User: The target is a lipoprotein from unclassified Bacteroidota: MRKINLLILLLTLFFTSCTITQEFHFKKNFSGSAKITIDMGTFIDMMAGMDSTGTQSAGLKDSLDFAFEESAEKLEEVGVTNIEYGWQNNDKIMFLSYDFADVEVLNKAMNASDDGNSSFIKNEDNDDHVYFVRNGKTLIYEGVKSQNDSLSSNEMASMKDYYKYKLIFTFDRKVKSLDNPNISLSEDKKKATLSASLFDVIRPEYNSTIKFKLK

The starting nanobody is: QVQLQESGGGLVQAGGSLRLSCAASGRGVVILDMGWFRQAPGKEREFVAAVTLGRGNTYNADSVKGRFTISRDNAKNTVSLQMNSLKPEDTAVYYCAALGKIRGTYYFLIYWGQGTQVTVSS

Here is the predicted structure of the unmutated complex.
């Protein structure tokens, strides 16, 4: 019993995470690129071990493929360019990336990638979220929040420490200041990073508003 | 967010059939996979069947292959489980489950129904 529990603990410590990375690069004129990466390799392996048939990991891949294909079709309509999506690292990493000409197009793209899915359950007041606001050399980011407190009551909630989130901003301009204590800034002041549990980031009480003042 | 509502459970004789249905309602979520789990008294919850978004690929546990058929209506976010050739060992509470992605995030959650009792008498 103790030896089995110790082995399970060691396995979970080494390779038991799903990491979602959202990257934004802004050039001096506030054009740039966006990329979302979903690294599910460790999570897929753990789900396969919990499901003796191994069938649920294959289903998730098929569903993500379809969802990203629908998102890419909608992205073509909003004026982004260089749209790419696919799988990497033996089908363990899914990505979607594109270029945008300005913040207004970026906002449209970020809304379109979710709203265009055929299985999306819409609300009656489907207002677009404003992810970015730019005023000159000031850029404000606002993340979307979940209002569902039931996250603590299911099997996935017991695994919440396995959902990691990285939010990365790179700039051609140096960051003069930013107003969020959860963000680390690189030595050259061109890269800002948030690393947290995804479960924490989506809660209403988590500070995911970031005001960048650029040089 | 999302709520799942099961229907169609009940009492049936061995060899009989039942059709379970589950509808997802709520807002702000992309529903990916949908499926069914079951839990018999004194046992852990076990996978029964699932169906994917898009192509509608289906997956069944070995214990129900050839007897249970899962199907999905993407526009209504509804999943059904046709259960044929029922056996006393199929007696359990059946739970609808859906894997969803919250809008504006990349957080994947499993949503669970309250469960519906299926009882198969000998």
């Amino acid at each position: 019993m103790r030896k089995i529990n110790l082995l399970i603990l060691l396995l979970t410590l080494f390779f038991t995470s799903c990491t979602i990375t959202q990257e934004f690069h802004f050039k001096k004129n506030f054009s740039g690129s966006a990329k979302i990466t979903i690294d599910m390799g460790t999570f897929i392996d753990m789900m396969a071990g919990m499901d003796s048939t191994g069938t649920q990991s294959a289903g998730l891949k098929d569903s993500l493929d379809f969802a990203f294909e629908e998102s890419a079709e909608k992205l073509e309509e909003v004026g982004v360019t260089n749209i790419e999506y696919g799988w990497q690292n033996n089908d363990k990493i899914m990505f979607l990336s594109y270029d945008f000409a300005d913040v207004e197009v970026l906002n449209k793209a970020m809304n379109a990638s979710d709203d265009g899915n055929s299985s999306f359950i819409k609300n009656e007041d489907n207002d677009d979220h404003v992810y970015f606001v730019r005023n000159g050399k000031t850029l404000i980011y606002e993340g979307v929040k979940s209002q569902n407190d039931s996250l603590s009551s299911n099997e996935m909630a017991s695994m919440k420490d396995y959902y990691k989130y990285k939010l990365i901003f790179t700039f051609d301009r140096k960051v003069k200041s930013l107003d969020n204590p959860n963000i680390s800034l690189s030595e050259d002041k061109k890269k800002a990073t948030l690393s947290a549990s995804l479960f924490d980031v989506i809660r209403p009480e988590y500070n995911s508003t970031i005001k960048f003042k650029l040089k | 967010q999302v709520q799942l509502q099961e229907s169609g459970g009940g009492l049936v004789q061995a060899g009989g059939s039942l059709r379970l249905s589950c509808a997802a309602s709520g807002r702000g979520v992309v529903i990916l996979d949908m499926g069914w789990f079951r839990q018999a008294p004194g046992k852990e919850r076990e996978f029964v069947a699932a169906v994917t978004l898009g192509r509608g690929n289906t997956y069944n546990a070995d214990s129900v292959k050839g007897r249970f058929t899962i199907s999905r209506d993407n526009a209504k976010n509804t999943v059904s489980l046709q259960m044929n050739s029922l056996k006393p060992e199929d007696t359990a509470v059946y739970y609808c489950a859906a894997l969803g992605k919250i809008r504006g995030t990349y957080y994947f959650l499993i949503y669970w129904g309250q469960g519906t009792q299926v009882t198969v008498s000998s």

How does it sit?

Model: Numbering each chain sequentially, the binder's CDR3 residues Tyr106, Tyr107 and Phe108 cover a hydrophobic target patch including Ile38, Leu64 and Leu198. CDR1 and CDR2 meet the target helix around Asp62 and Ser63. All structures and outcomes here are computed, not measured.

User: What about methionine in place of Leu53 and threonine in place of Tyr59?

Model: In CDR2, Leu53 has no stable contact, while Tyr59 touches target Thr55, Ala58 and Gly59. The mutant scores about level with the start, which remains the baseline. Met53 reaches target Phe120 in a shifted pose, perhaps offsetting the lost tyrosine contacts.

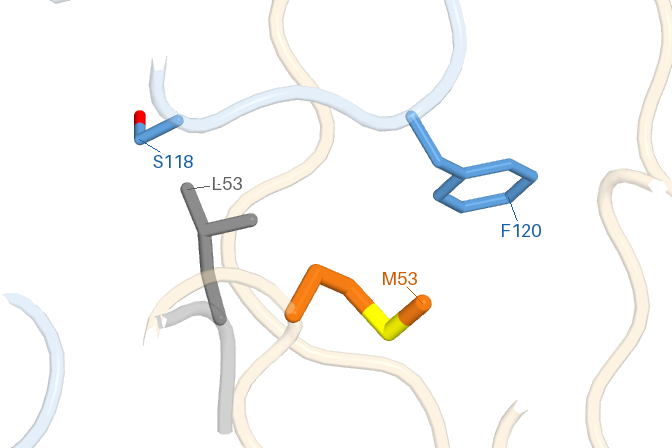
Methionine (orange) in place of Leu53 (gray, overlaid on the new pose), with target Ser118 and Phe120 (blue). Only one of the repeated predictions is pictured each time, with dashes for its possible hydrogen bonds; the text goes by what most predictions agree on, which may be fewer bonds.

User: Glycine in place of Phe108?

Model: Phe108 lies against target Ile38 and Leu64, its backbone hydrogen-bonding to Tyr163. Computed binding goes down. No reliable pose emerges; lost bulk and a looser loop are plausible causes.

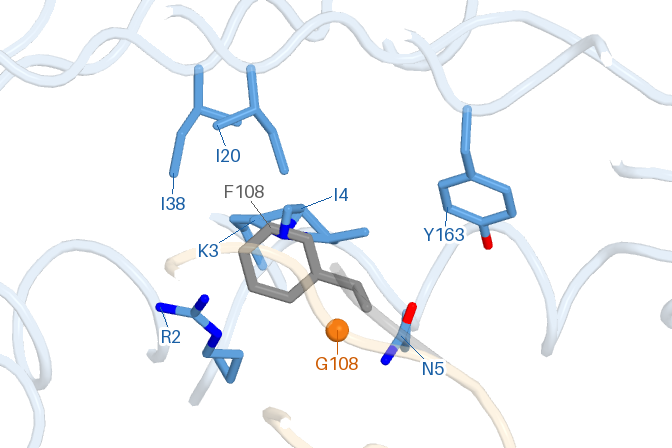
Glycine in place of Phe108, with target Ile20, Ile38 and Tyr163.

User: Lysine in place of Gly26?

Model: This CDR1 glycine grazes target Ile121. Predicted binding hardly changes. Lysine forms a salt bridge with target Glu155, but the pose moves and bridges to Asp114 and Asp115 disappear, probably an even trade.

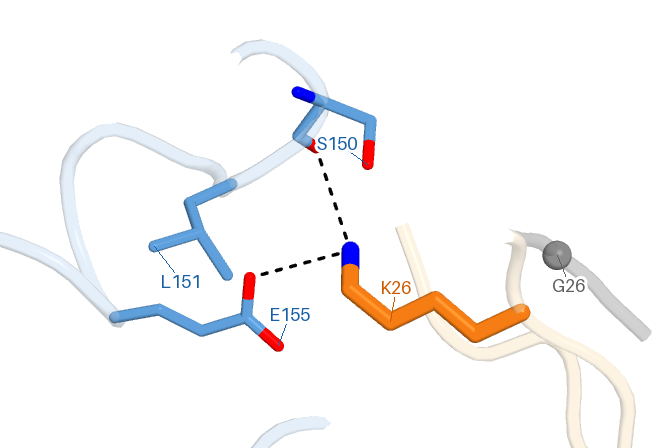
Lysine in place of Gly26, overlaid, with target Ser150 and Glu155.

User: Arginine in place of Leu53?

Model: Leu53 has no lasting partner in the baseline. This mutant scores below it. Its placement is uncertain, so contacts cannot explain the drop.

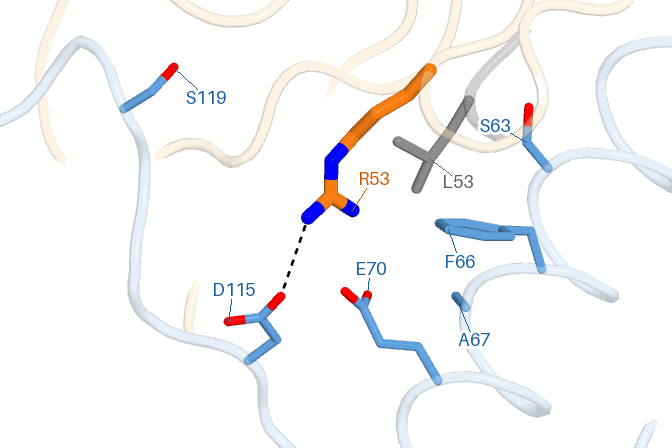
Arginine in place of Leu53, with target Phe66, Ala67 and Glu70.

User: Glutamate in place of Tyr107 and tyrosine in place of Phe108?

Model: Tyr107 touches target Tyr163, Leu198, Phe199 and Ile202; Phe108 touches target Ile38 and Leu64. The pair is predicted to bind far worse. There is no dependable pose, though burying a charge, a hydroxyl or both in this oily patch is probably costly.

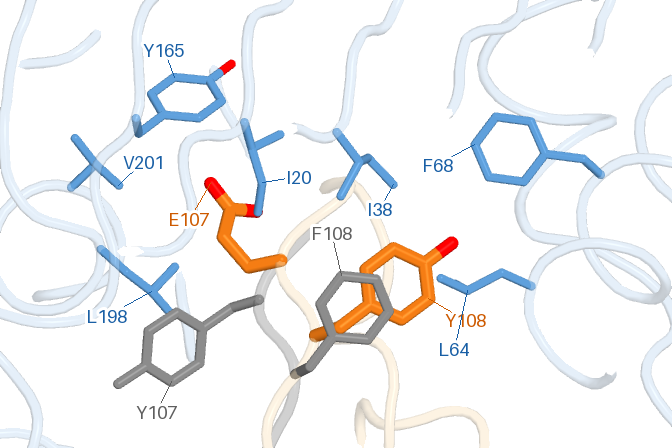
Glutamate and tyrosine in place of Tyr107 and Phe108, with target Ile38, Leu64 and Leu198.

User: Glutamate in place of Asp33?

Model: Asp33, in CDR1, hydrogen-bonds to target Ser63. Computed binding goes up, making this the baseline. Glu33 rests against target Gly59 instead; its extra carbon may fit the same charge more comfortably along the helix.

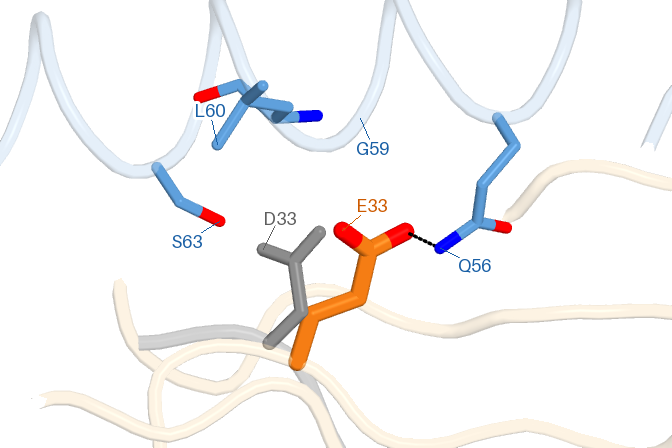
Glutamate in place of Asp33, with target Gly59 and Ser63.

User: Phenylalanine in place of Leu99 and asparagine in place of Gly104?

Model: In CDR3, Leu99 meets target Phe43 and Leu60, while Gly104 brushes target Asp114 and Val144. The mutant scores above the baseline and replaces it. Phe99 adds target Leu64, and Asn104 settles against target Asp114 with a backbone hydrogen bond. Fuller packing at either site could be responsible.

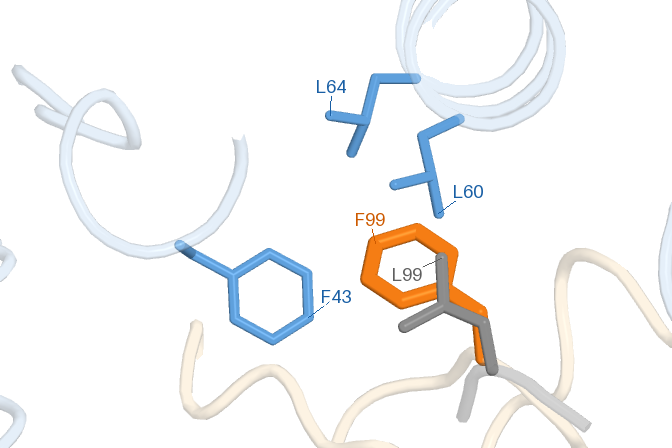
Phenylalanine in place of Leu99, with target Phe43, Leu60 and Leu64.

User: Proline in place of Tyr107?

Model: The tyrosine still covers target Tyr163, Leu198, Phe199 and Ile202. Computed binding holds about steady, and the baseline stays. Proline keeps all but Ile202, suggesting a compact nonpolar ring suffices here.

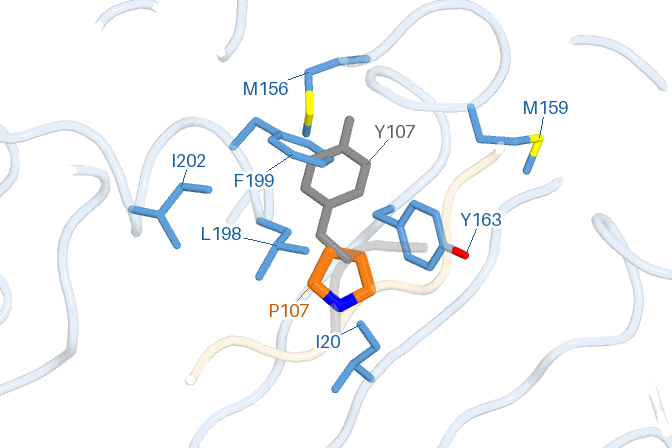
Proline in place of Tyr107, with target Tyr163, Leu198 and Phe199.

User: Phenylalanine in place of both Tyr106 and Leu109?

Model: Tyr106 contacts target Ile20, Ile36 and Ile38; Leu109, also in CDR3, only skims target Met156. This mutant is predicted to bind better and becomes the baseline. Phe106 gives up target Ile20 but gains neighbors including Phe68 and Leu96. Phe109 spreads across target Leu151, Met156, Tyr163, Leu198, Phe199 and Ile202. Both rings seem suited to these greasy surfaces, though their contributions cannot be separated.

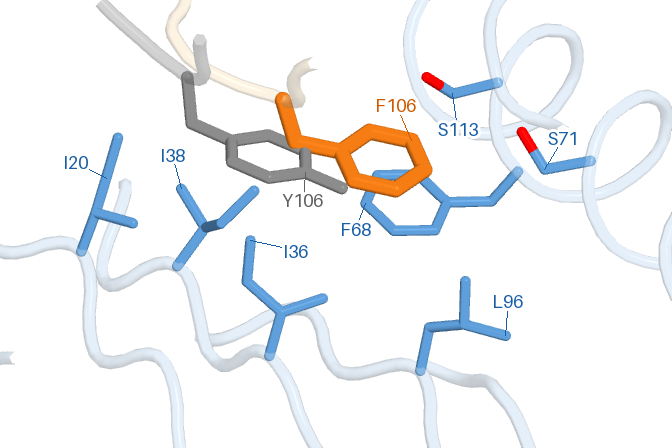
Phenylalanine in place of Tyr106, with target Ile36, Ile38, Phe68 and Leu96.

User: Isoleucine in place of Leu53 and tyrosine in place of Phe109?

Model: Leu53 now touches target Phe120, and Phe109 fills that broad hydrophobic site. Computed binding goes down sharply. Ile53 keeps its partner, whereas Tyr109 gains target Met159 but loses Met156, Tyr163, Phe199 and Ile202. A poorly accommodated hydroxyl is plausible, although isoleucine's branching may also matter.

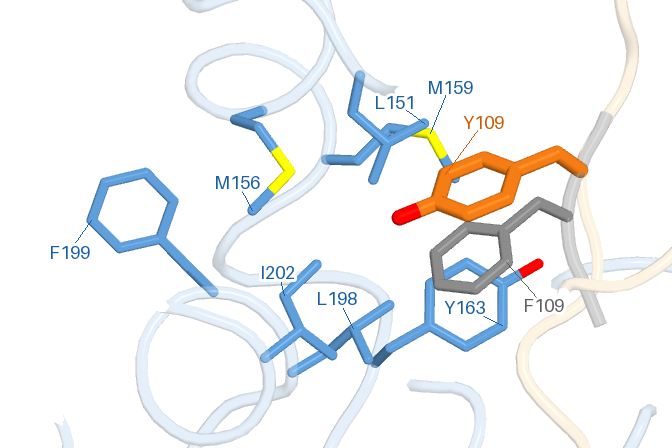
Tyrosine in place of Phe109, with target Leu151, Met159 and Leu198.

User: Lysine in place of Arg55?

Model: This CDR2 arginine forms salt bridges with target Asp62 and Glu69 and leans on Phe66. The mutant scores below the baseline. Lysine retains only Phe66, suggesting that bridging both acids takes arginine's reach and broad charged tip.

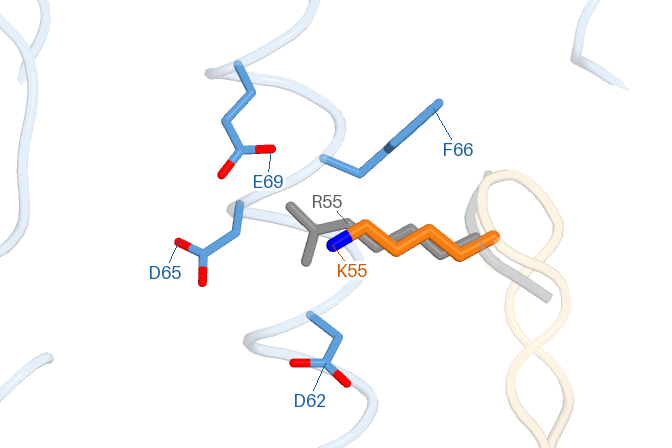
Lysine in place of Arg55, with target Asp62, Phe66 and Glu69.

User: Threonine in place of Gly54 and glutamate in place of Phe99?

Model: Gly54, in CDR2, scarcely reaches target Phe66 and Ser118; Phe99 sits against target Leu60, Ser63 and Leu64. The result scores far below the baseline. No trustworthy pose appears. Charge among leucines may be unfavorable, and threonine could strain the loop.

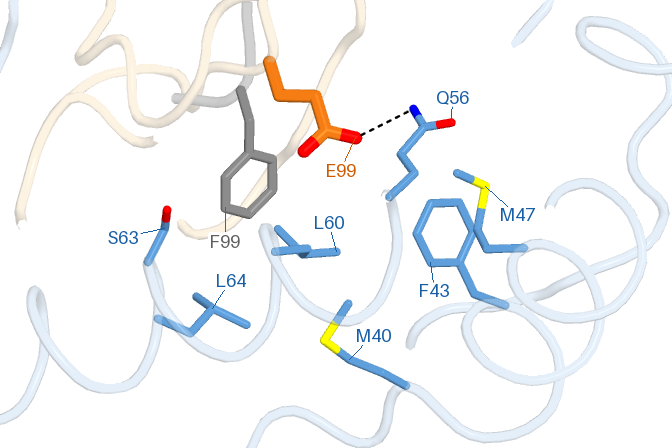
Glutamate in place of Phe99, with target Phe43, Leu60 and Leu64.

User: Threonine in place of Glu33 and phenylalanine in place of Ile110?

Model: Glu33 touches target Gly59 and now hydrogen-bonds to Ser63; CDR3's Ile110 meets target Phe43 and Met47. The mutant is predicted to bind worse. Thr33 keeps only the hydrogen bond. Phe110 adds target Met46 and Leu60 and a backbone bond to Tyr163, while binder Phe108 loses its own. Extra contacts may come at a neighbor's expense, but neither mutation is isolated.

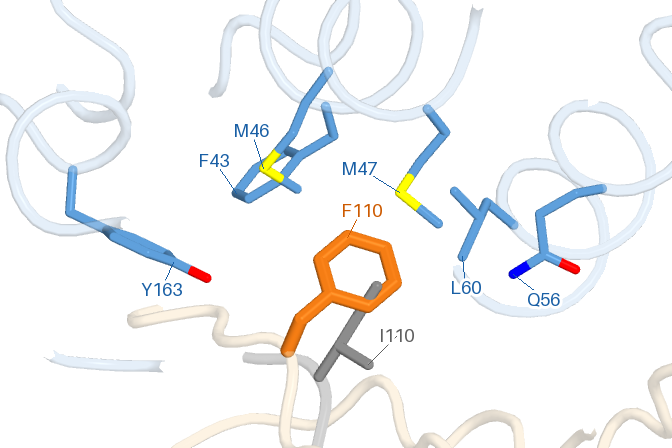
Phenylalanine in place of Ile110, with target Phe43, Met46 and Met47.

User: Leucine in place of both Phe99 and Ile102?

Model: Phe99 contacts target Leu60, Ser63 and Leu64, and CDR3's Ile102 contacts target Ile202. Computed binding goes down steeply. The pose shifts, with Leu99 on target Phe43 and Leu60, and Leu102 on target Leu151. Both remain hydrophobic, so size or shape probably matters at one or both sites.

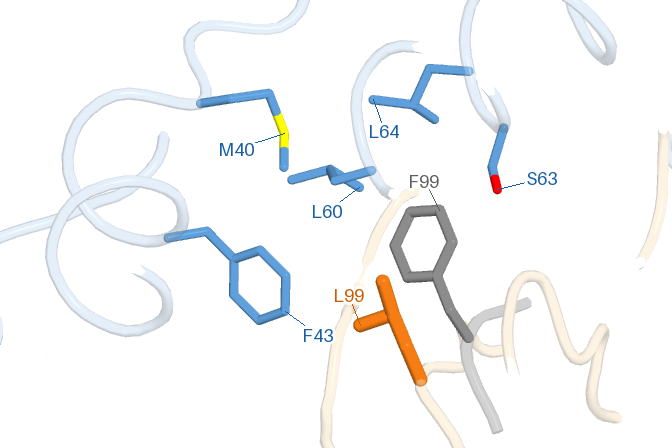
Leucine in place of Phe99, with target Phe43, Leu60 and Leu64.

User: Asparagine in place of Glu33 and phenylalanine in place of Tyr107?

Model: Glu33 engages target Gly59 and Ser63; Tyr107 now hydrogen-bonds to target Tyr165 amid Ile20, Leu198 and Ile202. This pair scores below the baseline. Asn33 bonds to target Ser63's backbone, Phe107 moves toward target Met159, and the binder's framework loses contacts with target Met50. Either mutation might drive this repositioning.

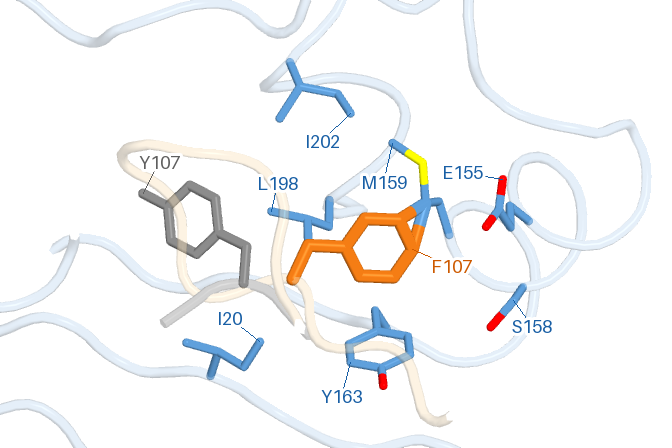
Phenylalanine in place of Tyr107, with target Met159, Tyr163 and Leu198.

User: Glutamate in place of Thr52 and threonine in place of Leu53?

Model: These CDR2 residues touch target Asp62 and Phe120, respectively. The mutant is predicted to bind worse. Thr53 keeps its partner and bonds to target Ser118's backbone, but Glu52 brings negative charge beside target Asp62, which loses its bond to binder Asn57. Repulsion is a likely contributor.

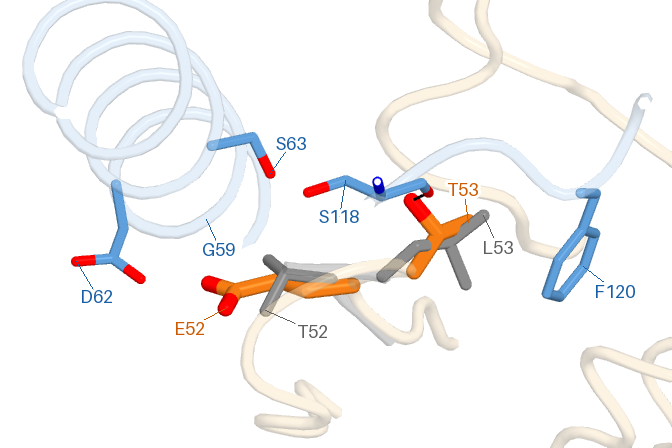
Glutamate and threonine in place of Thr52 and Leu53, with target Asp62, Ser118 and Phe120.

User: Which design comes out best overall?

Model: The baseline carrying Glu33, Phe99, Asn104, Phe106 and Phe109 scores far above the start, with a confidently predicted interface.

Its sequence is: QVQLQESGGGLVQAGGSLRLSCAASGRGVVILEMGWFRQAPGKEREFVAAVTLGRGNTYNADSVKGRFTISRDNAKNTVSLQMNSLKPEDTAVYYCAAFGKIRNTFYFFIYWGQGTQVTVSS

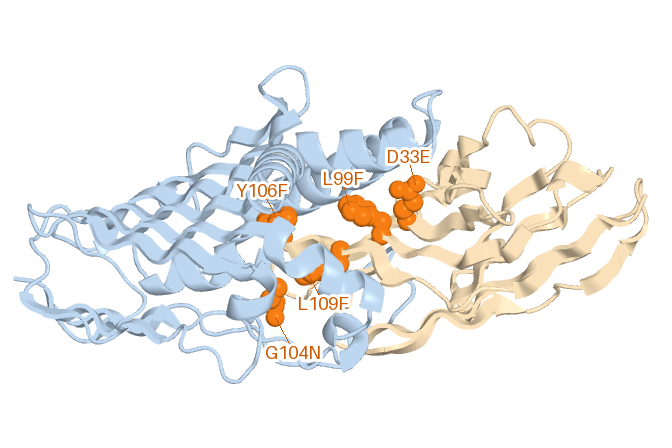
The final complex, with the target pale blue, the binder pale orange and the mutated side chains as orange spheres.

User: What does this target want from a binder?

Model: The predictions favor a hydrophobic CDR3, with phenylalanines at binder positions 99, 106, 108 and 109 covering target Leu60, Leu64, Ile38 and Leu198. Binder position 107 accepts tyrosine or, in an earlier baseline, proline. Ile102, Asn104 and Ile110 accompany these rings, though none is assessed alone.

Along the target's acidic helix, the predictions favor binder Glu33 beside target Ser63, Arg55 bridging target Asp62 and Glu69, and neutral residues at 52 and 53.

They disfavor glycine at 108, arginine at 53 and lysine at 55. With less certainty, because the mutations come in pairs, they also argue against acids at 52, 99 or 107 and added hydroxyls at 108 or 109.